The binder covers a stretch of the target where strands and loops form a partly aromatic surface, with charged residues along its edges and a helix to one side. The target is an oxidoreductase molybdopterin-binding domain-containing protein from Paenibacillaceae, and the binder is a 65-residue, two-helix miniprotein. All structures and binding effects here are computed, not measured.

Target sequence: MSVIVILPNEEKSETTPVAMAELSNELFPVSARVPGTVGEGFDLLKWYRAYVRLNVADGNPTPEEPTHLIVRAADEFQATIPWQQLDNALFQYAIDGQPLVKGKPLRLYVPDGTSACLNVKSVVSIRFATDAALGEEAKYGFLNEVSPDLMIKGLKTR

Starting binder: DEEEEEEAEERMADFEEFLRPQLEEVLEINRQRRDSGEGLTPEEEQEVLRLFEQQFRRFREYLRQ

Modelled complex:
Amino acid sequence: MSVIVILPNEEKSETTPVAMAELSNELFPVSARVPGTVGEGFDLLKWYRAYVRLNVADGNPTPEEPTHLIVRAADEFQATIPWQQLDNALFQYAIDGQPLVKGKPLRLYVPDGTSACLNVKSVVSIRFATDAALGEEAKYGFLNEVSPDLMIKGLKTR
Amino acid sequence: DEEEEEEAEERMADFEEFLRPQLEEVLEINRQRRDSGEGLTPEEEQEVLRLFEQQFRRFREYLRQ
Repeated sequence: MSVIVILPNEEKSETTPVAMAELSNELFPVSARVPGTVGEGFDLLKWYRAYVRLNVADGNPTPEEPTHLIVRAADEFQATIPWQQLDNALFQYAIDGQPLVKGKPLRLYVPDGTSACLNVKSVVSIRFATDAALGEEAKYGFLNEVSPDLMIKGLKTR
Repeated sequence: DEEEEEEAEERMADFEEFLRPQLEEVLEINRQRRDSGEGLTPEEEQEVLRLFEQQFRRFREYLRQ
């Protein structure tokens, strides 16, 4: 049930949904932000700020403010989300106080996001990126295997 | 289950809208290259369609997890 967290300085660490929830220090029903849902979650940005403070307290430099959040699911589905869409983003970690079964280990909800596809389930990797080249629009899919340039290059080398 | 089905339908629709412009861009590049004699073969065009169909298949499986 581990989740990989990658900070803008490329520092990588491992955490768990319960540890993330404890660090956020404020839990609420997912339905408070996403009508019709069940289970419990915590604010993404509040958790991130606490995580950075903990990391800095351990002697690491203060990371730059991210431009994007990149989440990856266990089956390689990935979303790249501009920072400004994350104001009300949350992670769901439990239903009735129990670990998730569907969508385990962690579900992301982005209520202010531009697409329902940004509500990524089965999150196993969370990267905070500072890279303006990622653009201002959210993206999602399977590691960009269908990009026009990549498809054409792949076909030409065959 | 009903909420999950509605969410899955919405996600599938959004995924199609996201991928459609990418397919259209590949087809436009191919058309431009065909004008200069460097277009995709019929076999290569079929492979493009297969790769796009594979993306939808993978996304559908992801939604079931």

Each candidate makes replacements in the reference, the best binder so far, and is compared with it.

## Candidate 1: E25R

E25, in the binder's first helix, rests against the target's P148. Scored against the target, E25R shows no real change in predicted affinity. Arginine keeps the contact, which probably depends on the side chain's hydrocarbon stem more than its charge.

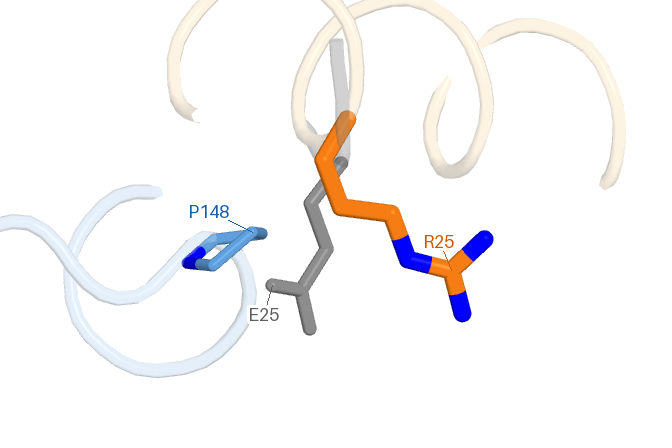
E25R beside the target's P148, with the old side chain gray, the new one orange and target residues blue. Only one of the repeated predictions is pictured each time, with dashes for its possible hydrogen bonds; some don't hold up in repeat predictions, and the text doesn't count them.

## Candidate 2: E47Q

E47, in the second helix, touches the target's L155 and forms a salt bridge with its R158. Per the model, binding after E47Q moves neither up nor down. Glutamine holds no steady contact, so that bridge appears dispensable.

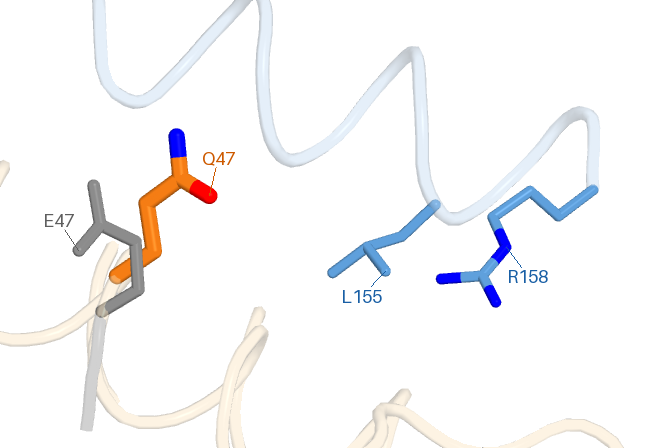
E47Q with the target's L155 and R158.

## Candidate 3: E10M and L63H

The binder's E10 lies against the target's A116, while L63, late in the second helix, hydrogen-bonds through its backbone to the target's K121. Together, the replacements produce weaker predicted binding. No reliable bound structure emerges, and this pair alone cannot show which is responsible.

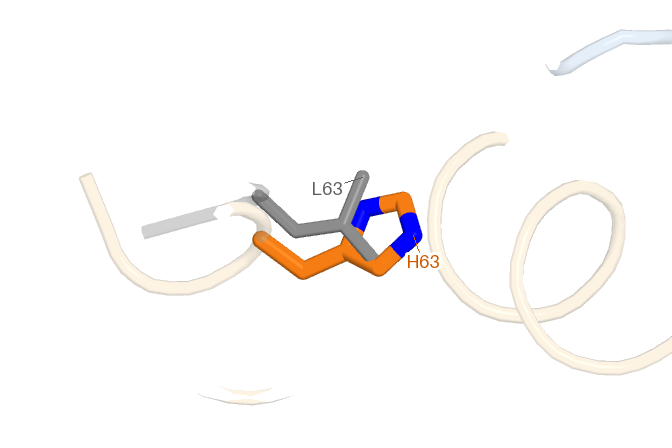
A close-up of the binder's L63H replacement.

## Candidate 4: F15L

F15, in the first helix, packs against the target's aromatic F77 and Y140. For predicted binding, F15L is detrimental. The model cannot place the binder confidently. Leucine is still hydrophobic, but probably cannot fill the space of a broad, flat ring.

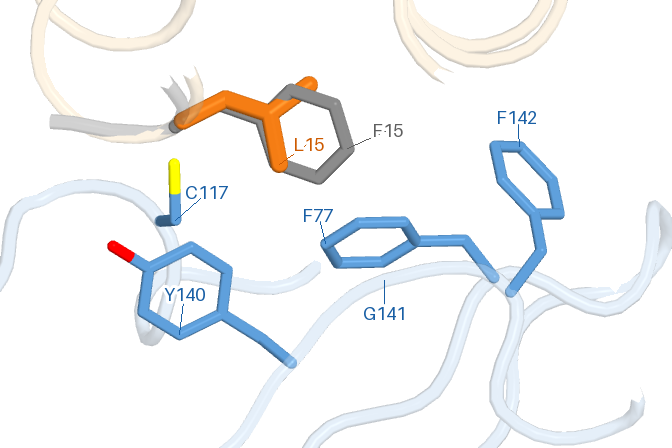
F15L among the target's F77, C117, Y140, G141 and F142.

## Candidate 5: F15V

The same ring, lying on the target's F77 and Y140, now becomes valine. F15V shows a loss in computed affinity, again with no dependable placement. Valine is shorter still and less suited to helices, reinforcing the idea that hydrophobicity alone is insufficient here.

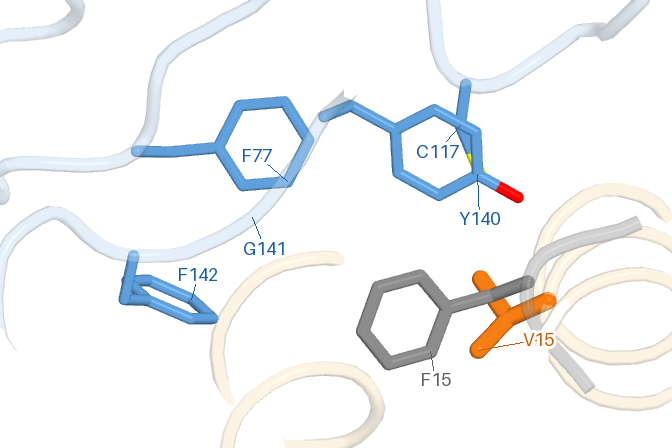
F15V with the target's F77, C117, Y140, G141 and F142.

## Candidate 6: A13R and E38R

A13, in the first helix, has no steady target contact, and E38, in the binder's connecting loop, only grazes the target's K156. With both replacements, modelled binding moves upward, and this becomes the reference.

Neither arginine makes a lasting contact. Elsewhere, the binder's V48 meets the target's M151, while its R11 and D14 lose hydrogen bonds. Making this acidic binder less negative may help, but the contacts leave the gain unexplained, and neither replacement can take sole credit.

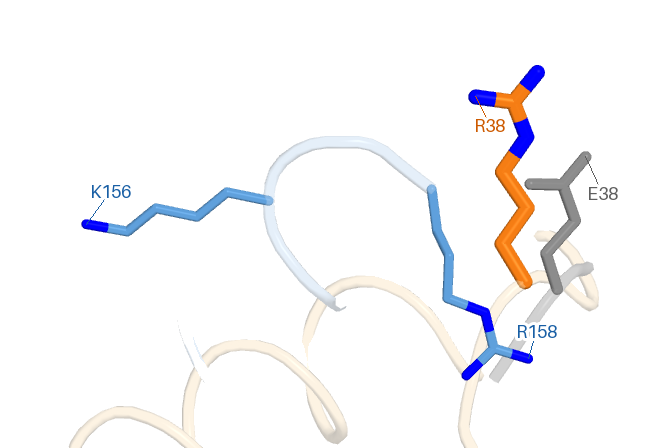
E38R with the target's K156 and R158.

## Candidate 7: L40F

L40, also in the loop, sits against the target's L155. L40F produces weaker predicted binding. Phenylalanine still reaches L155, but contacts shift elsewhere: the binder's V26 and V48 lose the target's I152 and M151, respectively. The bulkier ring may disturb how the binder sits on the target's helix.

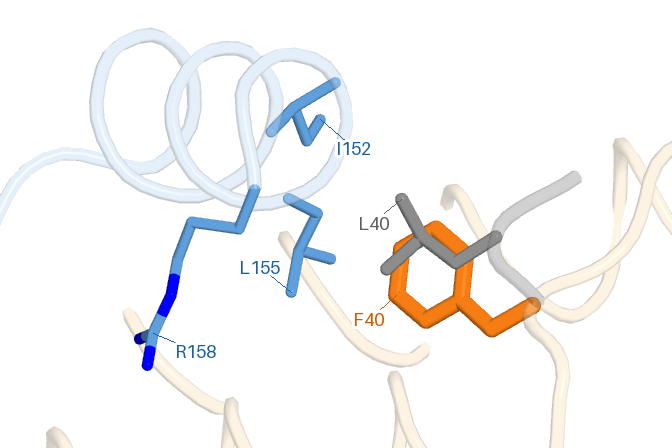
L40F beside the target's I152, L155 and R158.

## Candidate 8: L63H

L63, whose backbone bonds to the target's K121, is now replaced on its own. L63H is predicted to be detrimental, and the binder's position becomes uncertain. It could therefore account for candidate 3, leaving E10M's effect unknown. Histidine could make the same backbone bond, so that contact does not explain the loss. Leucine may instead stabilize the end of the helix.

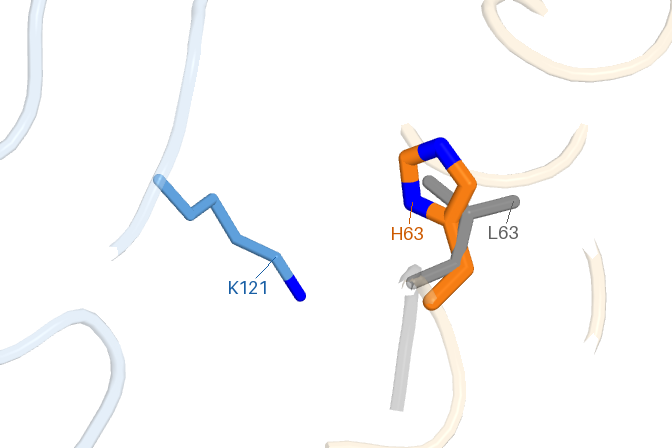
L63H near the target's K121.

## Candidate 9: F15R

In the current reference, F15 nestles among the target's F77, C117, Y140 and G141. F15R shows a large loss in predicted affinity, with no trustworthy bound structure. Like leucine and valine, arginine lacks the ring, and it probably pays an extra price for putting charge into a largely nonpolar site.

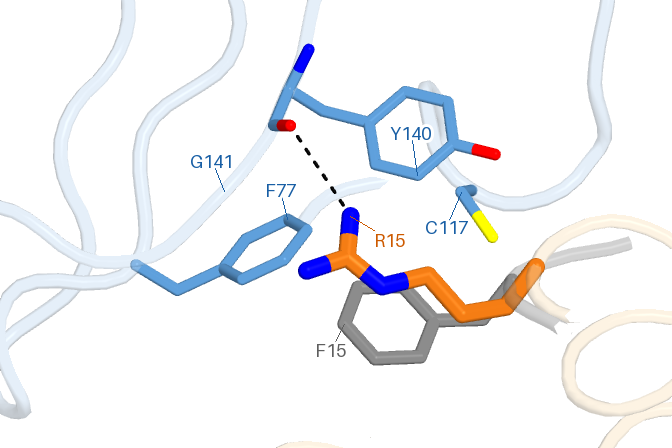
F15R among the target's F77, C117, Y140 and G141.

## Candidate 10: F18Y

F18, a helical turn beyond F15, leans on the target's K139 and Y140. Per the model, binding after F18Y moves upward, and the replacement is carried forward. Tyrosine keeps the packing against Y140. It offers a similarly sized ring with a hydroxyl that may suit nearby polar groups, although this comparison reveals no new bond to explain the gain.

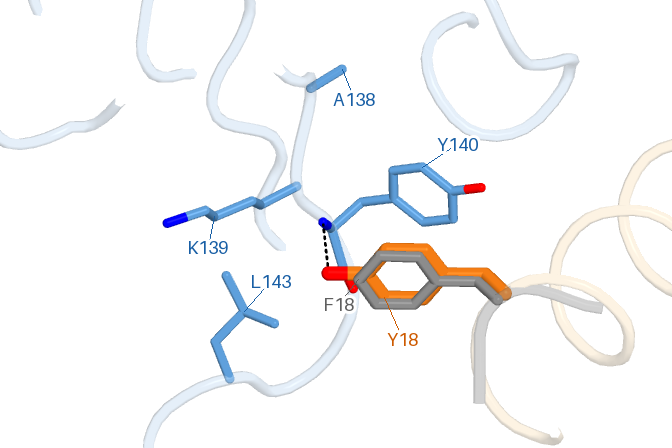
F18Y with the target's A138, K139, Y140 and L143.

## Candidate 11: V26I

V26, in the first helix, touches the target's I152. V26I leaves predicted binding essentially unaltered. Isoleucine also reaches the target's M151, but the binder's Q55 loses a hydrogen bond to the target's F142 backbone, so the changes may cancel.

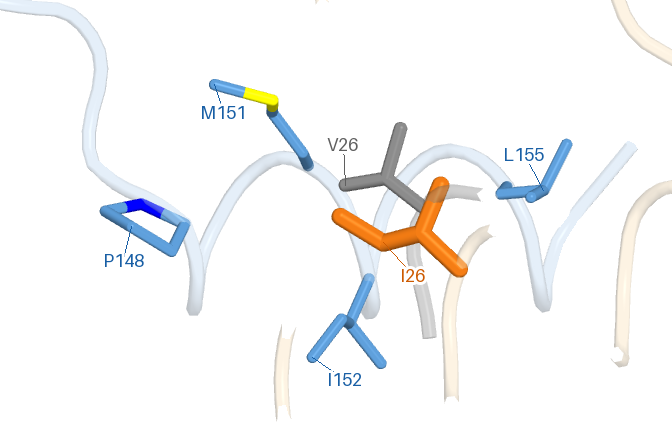
V26I facing the target's P148, M151, I152 and L155.

## Candidate 12: E44Q and L51Y

In the second helix, E44 forms a salt bridge with the target's R158, and L51 contacts the target's M151. For predicted binding, the pair is neutral. Glutamine only brushes R158, while tyrosine lies along the target's E145, V146, S147 and P148. Both may be harmless, or one may offset the other.

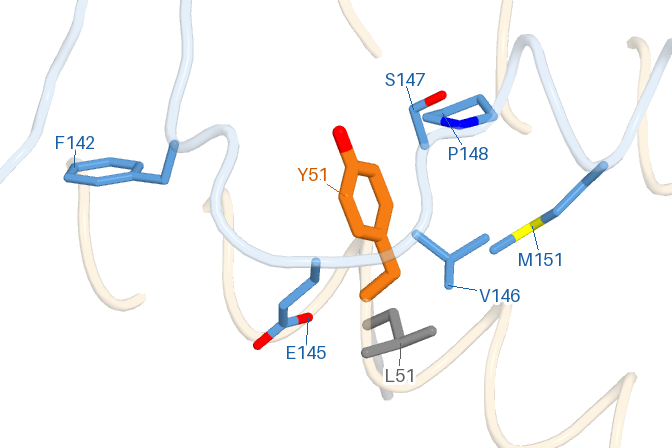
L51Y with the target's F142, E145, V146, S147, P148 and M151.

## Candidate 13: F59P

F59, in the second helix, presses against the target's F77, C117 and F142. F59P brings a large loss in computed affinity, and no convincing complex is found. Proline removes the aromatic ring and lacks the backbone NH that a helix needs, so packing and fold probably both suffer.

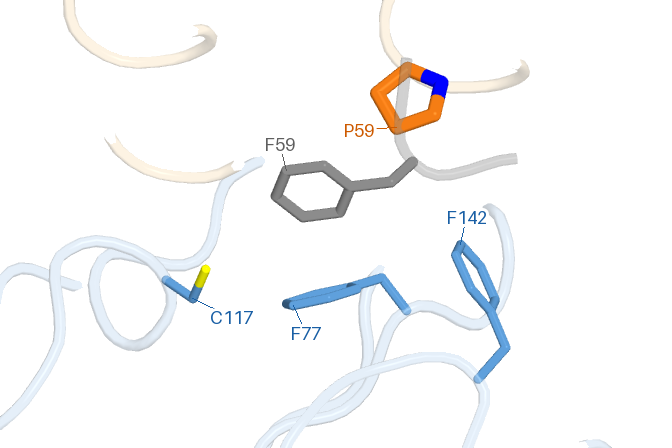
F59P laid onto the earlier design's pose, with the target's F77, C117 and F142.

## Candidate 14: R11Q

R11, in the first helix, touches the target's A116 and hydrogen-bonds to its N119 backbone, while sitting near its positively charged R107. After R11Q, modelled binding moves upward, making this the reference. Glutamine bonds to the backbones of both A116 and N119 and packs against A116 and C117. A neutral amide likely satisfies these polar groups without repelling R107.

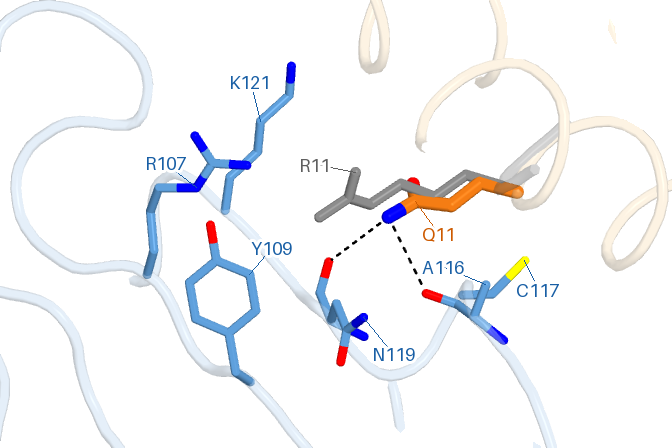
R11Q with the target's R107, Y109, A116, C117, N119 and K121.

## Candidate 15: V26L and L51Y

The binder's V26 and L51 contact the target's I152 and M151, respectively. The two replacements produce essentially unaltered predicted binding. Leucine spreads over the target's P148, M151 and I152, and tyrosine lies along its N144, V146, S147 and P148. This region seems to accept larger side chains without rewarding them.

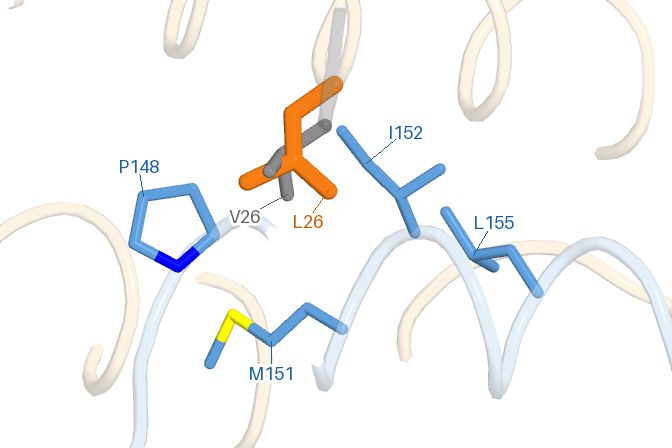
V26L with the target's P148, M151, I152 and L155.

## Candidate 16: E3A

E3, near the binder's N-terminus, rests on the target's G36. For modelled binding, E3A is neutral. Alanine hardly reaches G36, suggesting that this peripheral contact contributes little.

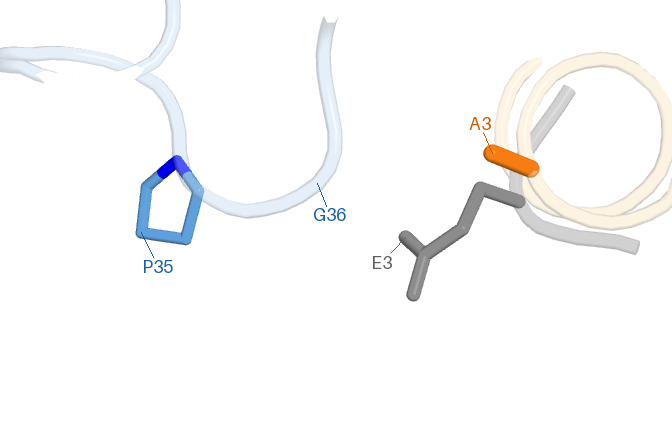
E3A near the target's P35 and G36.

## Candidate 17: E4D

The binder's E4 forms a salt bridge with the target's R107. E4D shows no appreciable change in predicted affinity. The shorter aspartate pairs with the target's K102 instead, so this basic edge apparently accommodates either acid.

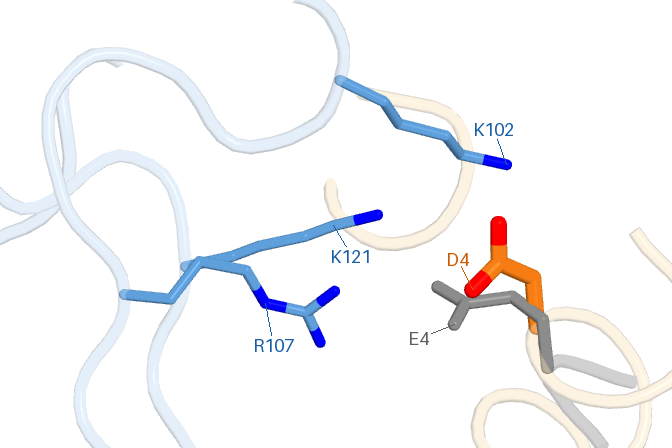
E4D with the target's K102, R107 and K121.

## Candidate 18: Y18W

In the current reference, Y18 packs against the target's K139 and Y140 and hydrogen-bonds to the Y140 backbone. Per the model, binding after Y18W moves downward. Tryptophan retains only the Y140 packing, while the binder's Q11 loses its bond to the target's A116 and its F15 loses the target's G141. The larger ring, lacking tyrosine's hydroxyl, probably unsettles this part of the helix.

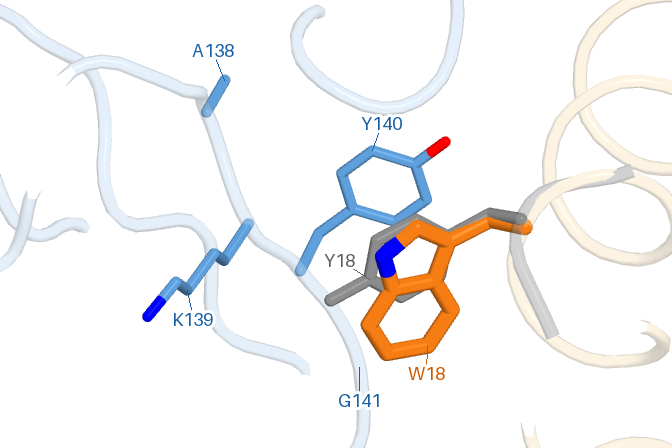
Y18W with the target's A138, K139, Y140 and G141.

## Candidate 19: V26L

V26, which touches the target's I152, now becomes leucine on its own. V26L leaves predicted binding about the same. Leucine spans the target's M151, I152 and L155, but as with isoleucine, wider contact brings no clear benefit. Valine seems sufficient.

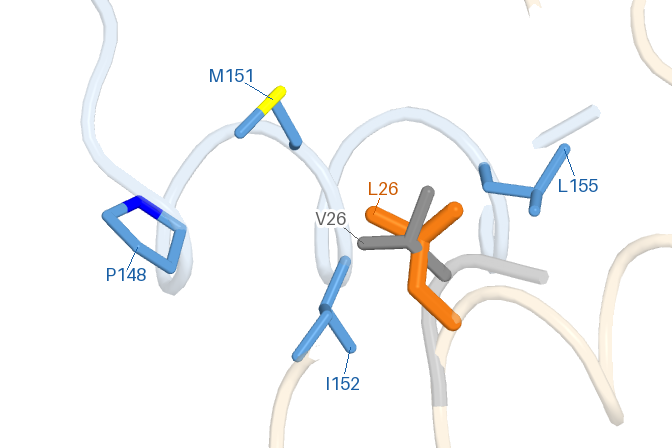
V26L against the target's P148, M151, I152 and L155.

## What this target wants

The best design is candidate 14, which carries R11Q, A13R, F18Y and E38R. It has a confidently modelled interface and is predicted to bind far better than the starting binder.

Final binder: DEEEEEEAEEQMRDFEEYLRPQLEEVLEINRQRRDSGRGLTPEEEQEVLRLFEQQFRRFREYLRQ

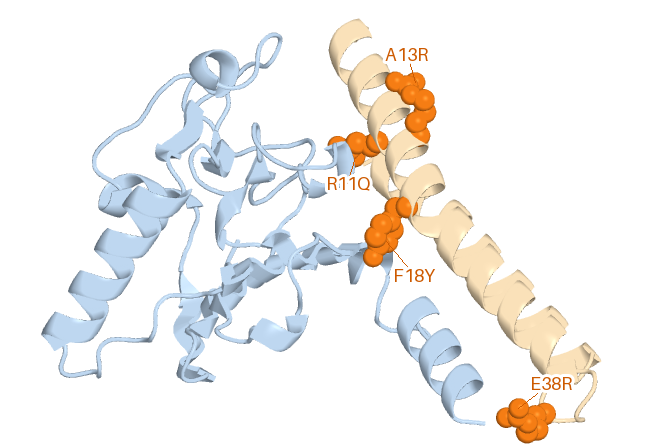
The whole final complex, with the target pale blue, the binder pale orange and side chains that differ from the start as orange spheres.

The predictions favor an aromatic core, with the binder's F15 and F59 covering the target's patch of F77, C117, Y140 and F142. Beside it, they favor tyrosine at binder position 18, against the target's Y140, and neutral glutamine at 11, bonding to the target's backbone near R107. The binder's R58 and Y62 also contact the target around D75, though neither is tested.

Along the target's helix, moderate hydrophobic side chains appear sufficient: leucine at binder position 40, and valine, isoleucine or leucine at 26. Arginines at 13 and 38 are favored as a pair, and in the final model R38 reaches the target's R158. Binder positions 3, 4, 25 and 47 tolerate the replacements tried.

The predictions argue against aliphatic or charged substitutes for the ring at 15, a positive charge at 11, bulkier rings at 18 and 40, proline at 59 and histidine at 63.